The target is pyrimidine/purine nucleoside phosphorylase from Nitrosomonadales.

Target sequence: MSDRIDNVSVGKKANVFFDGKCVSHSVFFPDGSRKTVGVVLPHSKLTFNVGTPELMEISGGTCQVRIAGESGFKTYAEGSSFSVAANGSFDIHTDADAVHYVCSFG

Starting minibinder sequence: QLLNFDELVDRLVELAERYARAGMSEAEIRARLRREGPQYADYFEQIMKHPELRRAFRQGDYDRLKRLIKARPALFDLH

Predicted complex (target, then binder):
């Protein structure tokens, strides 16, 4: 229901980054657009450098995020989101809980 | 200090070029890039997965490699 994405195909091969600290699957909509549904494992400190604009929606857990150009880290919990501009970057830190997300591109 | 995507691409290709000119194998280059920063090894893997990018790297056409990457930034959305 509200915790699901409907009417998509799913890439069978997972995207595995940072030696397994970030894992996601791509989902594809009928209009050809793509999102990823993924997890950042507990106790992770990762940096993402993004080429296209992104919306990161937190669907579980709580993380700390520092977006390039902003003054520092902010807390993002389940139900919150943040945007990253094209040619941008962000740091994401997780504590004891895994953080679940949906990433939209474009 | 966070690099933007264009700066990351320039740094990644510069490092990969340096290591290639030093005679390192592609496996060795990936290992050295991981030590420089965790994302560099993952980004190098994206280069090697795509025939056009891989070819530019192996031919030593590093300016073309940078242009091709910057024209297709979505290939490097690693999350």
């Amino acid at each position: 229901m509200s915790d699901r994405i409907d009417n998509v195909s799913v890439g069978k091969k997972a995207n595995v980054f940072f030696d397994g600290k970030c894992v996601s699957h791509s989902v594809f909509f009928p209009d050809g657009s793509r999102k990823t549904v993924g997890v950042v494992l507990p106790h992770s400190k990762l940096t993402f450098n993004v080429g296209t604009p992104e919306l990161m929606e937190i669907s579980g857990g709580t993380c700390q995020v520092r977006i390039a150009g902003e003054s520092g880290f902010k807390t993002y919990a389940e139900g919150s989101s943040f945007s990253v501009a094209a040619n941008g970057s962000f740091d994401i830190h997780t504590d004891a809980d895994a953080v679940h997300y949906v990433c939209s591109f474009g | 200090q966070l690099l933007n995507f264009d700066e990351l691409v320039d740094r990644l290709v510069e490092l990969a070029e340096r290591y290639a000119r030093a005679g390192m194998s592609e496996a060795e280059i990936r290992a050295r890039l991981r030590r420089e920063g965790p994302q560099y090894a993952d980004y190098f893997e994206q280069i090697m997965k795509h025939p056009e990018l891989r070819r530019a790297f192996r031919q030593g056409d590093y300016d073309r490699l940078k242009r091709l990457i910057k024209a297709r930034p979505a290939l490097f959305d690693l999350h």

All structures and binding effects described here come from computation, not from measurement.

## Design 1: L3D+P73V

Each design modifies the template, the best binder so far, which at first is the starting sequence. Here two binder loop residues change: L3, whose backbone hydrogen-bonds to target N49 and S89, and P73, which rests against target G51 and T52.

Predicted binding by the L3D+P73V variant trails far behind that of the template. No reliable binding mode emerges. A new charge or the loss of proline's rigidity could unsettle these loops, but the two effects cannot be separated.

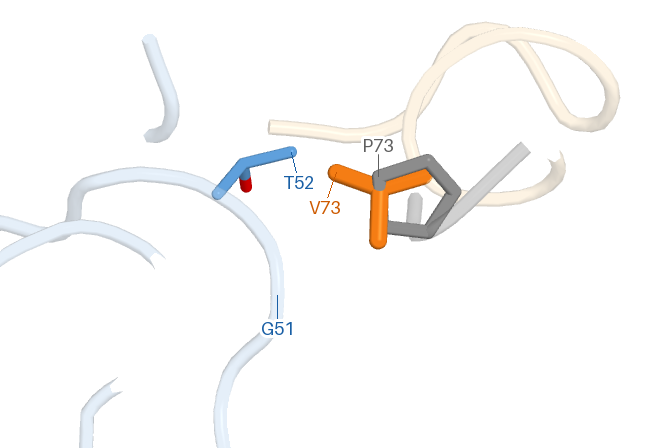
P73V beside target G51 and T52, with the variant laid onto the template's pose and the old side chain gray, the new one orange and target residues blue. Throughout, dashed lines are the polar contacts of just the one model drawn; the text goes by what most predictions agree on, which may be fewer bonds.

## Design 2: L78I

Binder L78, in the C-terminal loop, lies against the ring of target F17. Isoleucine is equally large but branches closer to the backbone.

For L78I, the predicted outcome is a large loss of affinity, and the template stays. The variant cannot be placed with confidence. Both side chains are chemically suited to an aromatic neighbor, so the contacts do not explain the loss.

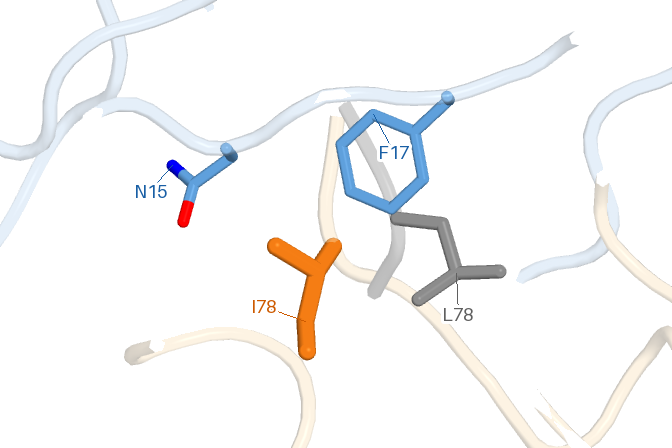
L78I with target N15 and F17.

## Design 3: N4Q

Binder N4 sits just before helix 1 and touches N87, in a target strand. Glutamine extends its amide by one methylene.

Set against the template, the N4Q variant is expected to bind much more weakly. Its position on the target is uncertain. Short polar side chains often cap the start of a helix, and glutamine may be too long to do so.

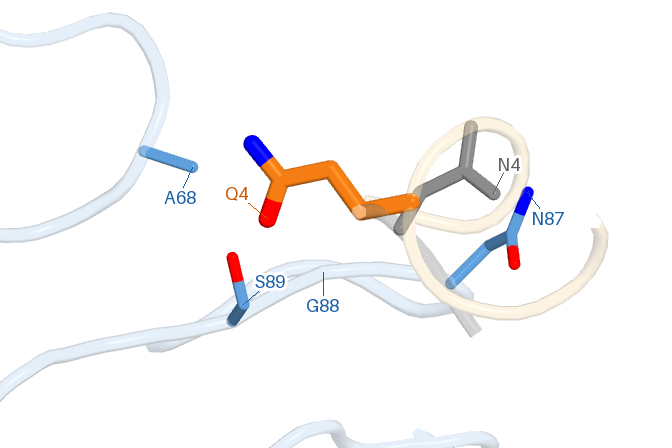
N4Q laid onto the template's pose, near target A68, N87, G88 and S89.

## Design 4: F5Y+D77N

Binder F5, in helix 1, nestles against target V50, G51 and N87, with a backbone hydrogen bond to N87. Binder D77, in the C-terminal loop, hydrogen-bonds to target T52, touches F105 and lies near the like charge of E54.

In the presence of F5Y+D77N, modelled binding appears greatly diminished. No dependable complex results. Neutralizing D77 might relieve repulsion from E54, but any such benefit is hidden in the pair.

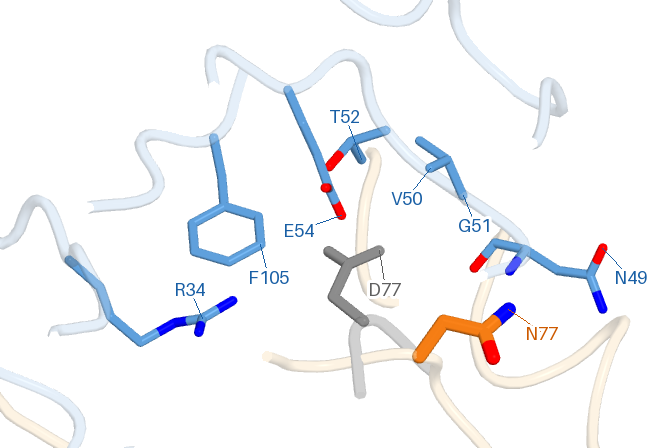
D77N among target residues including G51, T52, E54 and F105.

## Design 5: L78F

This replacement puts an aromatic ring where binder L78 meets target F17.

The binder bearing L78F is predicted to stick far less well than the template. Its pose is unresolved. Neighboring aromatic rings can stack favorably, but this site may lack the room or the geometry for that.

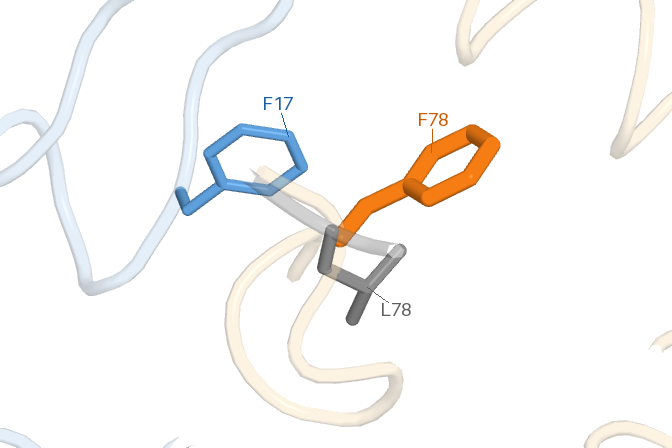
L78F beside target F17.

## Design 6: L2A+D42E

Binder L2, in the N-terminal loop, covers target A68, S89 and D91. Binder D42, in helix 3, touches target F17 and hydrogen-bonds to the backbone of F18.

Computed binding by the L2A+D42E variant falls short of the template's. The new contacts cannot be assigned reliably. Alanine offers less nonpolar surface, and glutamate may overreach the backbone that aspartate binds; either could account for the decline.

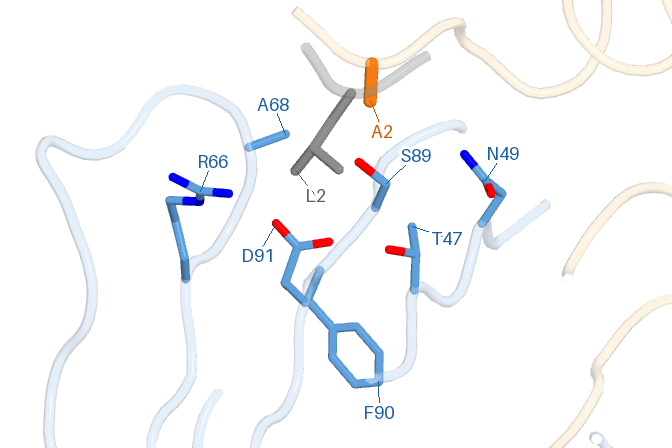
L2A near target residues including A68, S89 and D91.

## Design 7: D77Y+H79I

Binder D77 hydrogen-bonds to target T52. H79, the binder's last residue, contacts target F48, E54 and F90 and hydrogen-bonds to E54, while its backbone bonds to S24, T36 and Y101.

The prediction for D77Y+H79I is a steep drop in affinity. The variant finds no convincing placement. Isoleucine lacks histidine's polar ring, and tyrosine is much bulkier than aspartate, so either may disrupt this polar network.

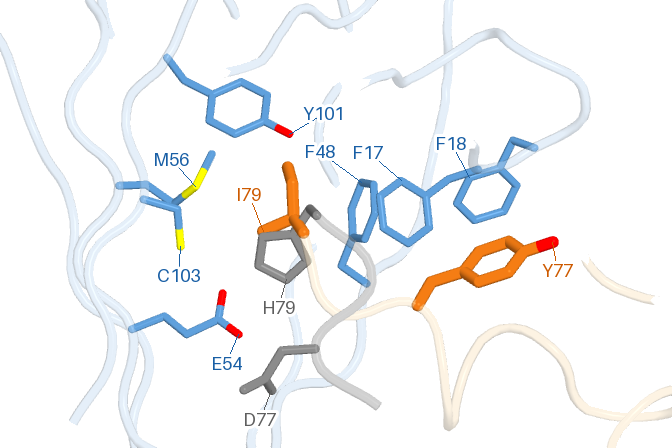
H79I and D77Y, with target residues including F17, F48, E54 and Y101.

## Design 8: F5Y

On its own, this replacement adds just a hydroxyl to the binder ring that lies against target V50, G51 and N87.

Compared with the template, the F5Y variant is predicted to bind far more weakly. No trustworthy pose is obtained. The hydroxyl may be crowded or lack a hydrogen-bond partner. F5Y could therefore explain the loss in design 4, leaving the effect of D77N unknown.

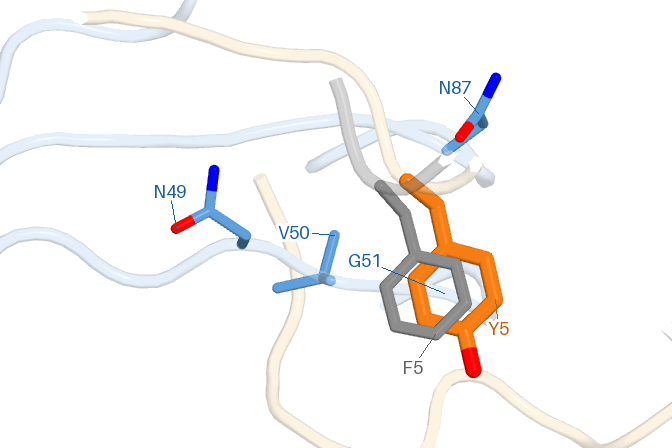
F5Y laid onto the template's pose, beside target N49, V50, G51 and N87.

## Design 9: F76Y+L78Q

Both positions belong to the binder's C-terminal loop. F76 makes no lasting contact with the target, whereas L78 leans on target F17.

With F76Y+L78Q present, predicted binding appears diminished, and the starting sequence remains the template. The bound arrangement is unclear. Glutamine is probably a poorer partner for F17, although F76Y could also alter the loop's shape.

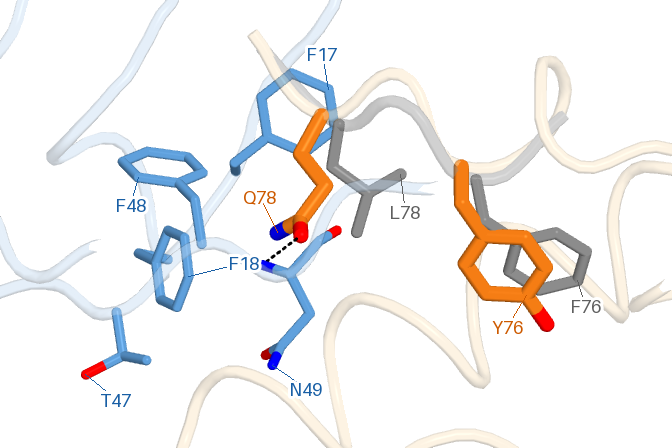
L78Q and F76Y, with target residues including F17, F18 and F48.

## Design 10: P38L

Binder P38, in helix 3, touches F18 in a target loop. Leucine trades the proline ring for a longer, more flexible hydrocarbon.

The binder bearing P38L is expected to hold the target far better than the template, and it becomes the new template. L38 keeps the contact with F18, and binder R34, already salt-bridged to target D19, now also presses against it. Leucine probably covers the aromatic ring more fully, and its backbone may suit the helix better.

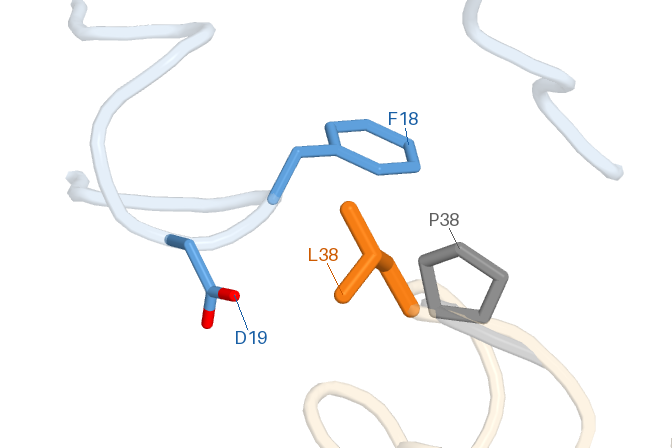
P38L beside target F18 and D19.

## Design 11: N4Y

With L38 in place, a large aromatic side chain replaces binder N4 at its contact with target N87.

Modelled binding by the N4Y variant lags far behind the template's. Where it sits on the target is undetermined. Together with N4Q, this suggests that the entry to helix 1 accommodates longer side chains poorly.

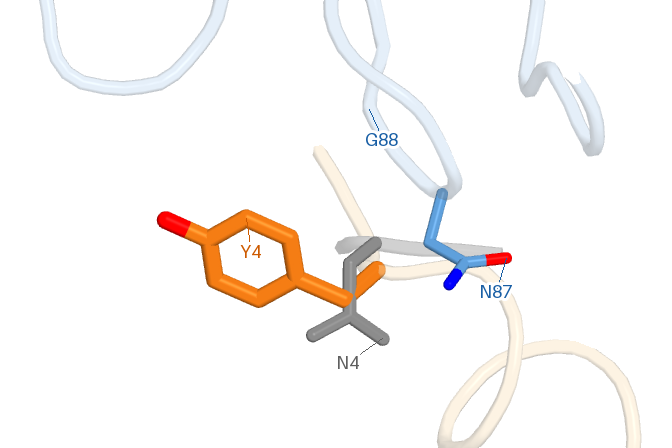
N4Y near target N87 and G88.

## Design 12: N4T+L78I

Binder N4 touches target N87, and binder L78 touches target F17. Both replacements introduce side chains that branch next to the backbone.

For N4T+L78I, the computed outcome is a large gain of affinity, and the template now carries both alongside L38. T4 and I78 keep their predecessors' partners, so the contacts do not explain the gain. Threonine is short and a good helix cap, and isoleucine keeps hydrocarbon against F17, but neither can be credited individually. L78I alone fared badly in design 2, so its effect may depend on T4 or L38, or T4 may outweigh it.

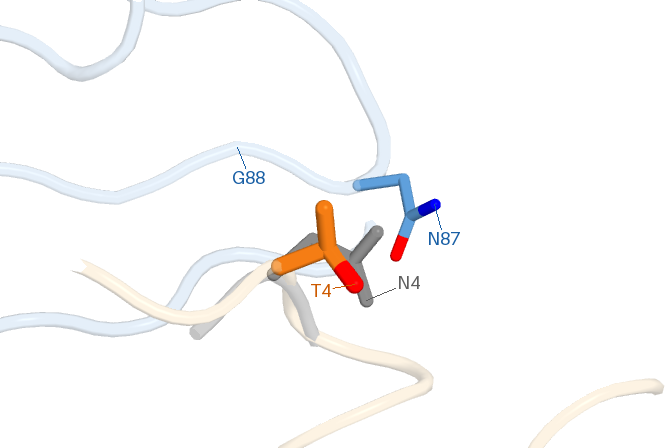
N4T beside target N87 and G88.

## Design 13: L38A+A74G

In this template, binder L38 touches both F18 and D19 of the target. Binder A74, in the C-terminal loop, only grazes target T52.

Relative to the template, the L38A+A74G variant is predicted to bind much less tightly. A38 still reaches F18 but not D19, and G74 brushes target R34 and T52. Binder D77 gains hydrogen bonds to the backbone of target G51 and T52 but loses its close fit against T52. Reduced coverage at position 38 or a looser loop could outweigh those new bonds.

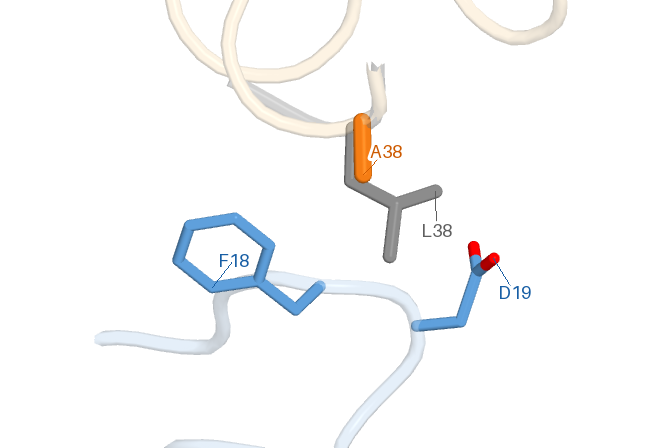
L38A with target F18 and D19.

## Design 14: L38R

Arginine brings a positive charge to the position where binder L38 meets target F18 and the acidic D19.

In the presence of L38R, computed binding appears sharply reduced. The complex is too uncertain to show new contacts. Target D19 already pairs with binder R34, so another cation may add little while sacrificing leucine's fit against F18.

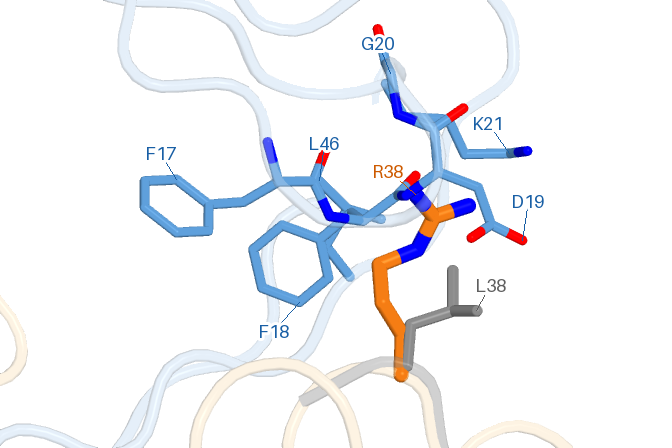
L38R laid onto the template's pose, near target residues including F18, D19 and K21.

## Design 15: I78Q

Binder I78 rests on target F17, and glutamine replaces its hydrocarbon with a chain ending in an amide.

The binder bearing I78Q is predicted to stick less well than the template. Q78 still touches F17, and its backbone gains a hydrogen bond to target N15. That bond apparently does not compensate for a more polar side chain against the ring, in keeping with design 9.

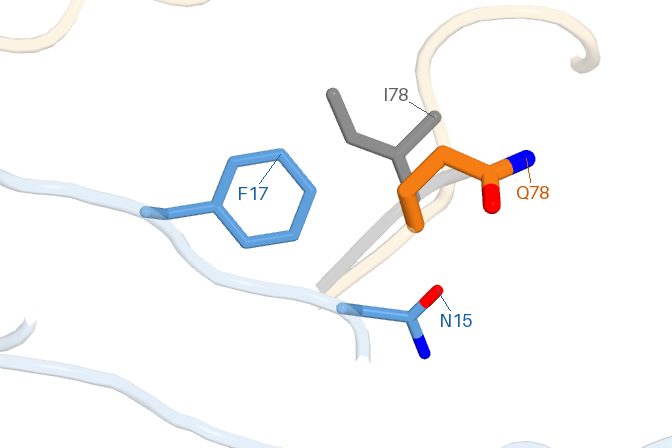
I78Q beside target N15 and F17.

## Design 16: Q39M+I78K

Binder Q39, in helix 3, contacts target F18, while binder I78 contacts its neighbor F17.

Predicted binding by the Q39M+I78K variant is far below that of the template. M39 retains F18. K78 touches target N15 and F17, and its backbone hydrogen-bonds to N15 and S24, so added contacts again bring no advantage. Placing a charge beside F17 may be costly, though methionine's share is unknown.

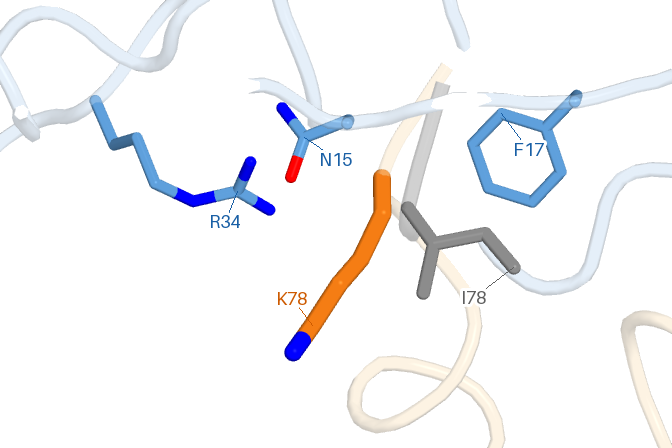
I78K with target N15, F17 and R34.

## Design 17: L38K

Lysine offers a slimmer cation than arginine in place of binder L38, which lies against target F18 and D19.

The expected result of L38K is a large loss of affinity, leaving the template unchanged. No credible pose is found. With both cations faring poorly, nonpolar coverage of F18 seems to matter more here than attraction to D19.

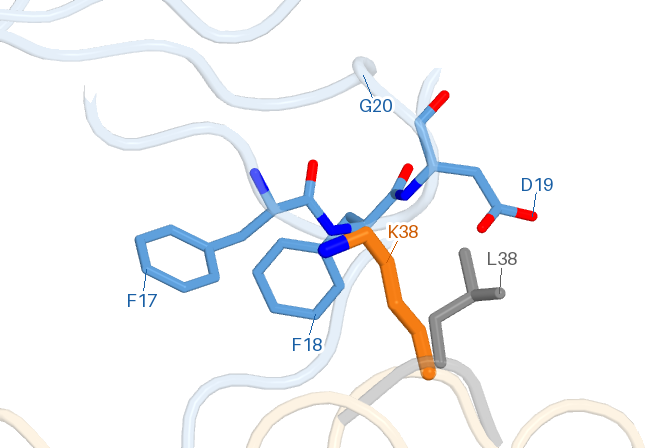
L38K laid onto the template's pose, near target F17, F18, D19 and G20.

## What the target favors

The best binder is design 12, which carries N4T+P38L+L78I. It has a confidently modelled interface and is predicted to bind far better than the starting sequence.

Final sequence: QLLTFDELVDRLVELAERYARAGMSEAEIRARLRREGLQYADYFEQIMKHPELRRAFRQGDYDRLKRLIKARPALFDIH

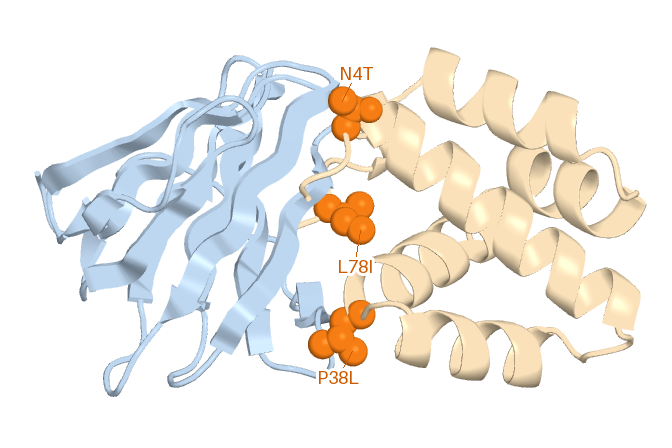
The final complex, with the target pale blue, the binder pale orange and side chains that differ from the start as orange spheres.

Along the target's strands, the predictions favor retaining the binder's N-terminal contacts. L2 covers a patch around target A68 and S89, the backbone of L3 bonds to N49 and S89, and the backbones of F5 and D6 bond to N87. Position 4 appears to need a short polar residue such as threonine or asparagine, and position 5 a phenylalanine.

Around target F17 and F18, the predictions favor branched hydrocarbons: leucine at binder position 38 and, in the company of T4 and L38, isoleucine at 78. Binder R34 supplies the positive partner for target D19, while D42 and Y43 hydrogen-bond to the target backbone at F18 and N49. Near the C-terminus, binder P73 and D77 meet target T52, and H79 lies against F17, F18 and F48 with its backbone bonded to S24 and Y101. These supporting residues are reasonable to keep, although none was replaced alone.

The predictions argue against glutamine or tyrosine at binder position 4, tyrosine at 5, a positive charge at 38, and phenylalanine or a polar side chain at 78. Extra hydrogen bonds do not by themselves improve predicted binding here; the better guide is how well each side chain's size and polarity match the surface it meets.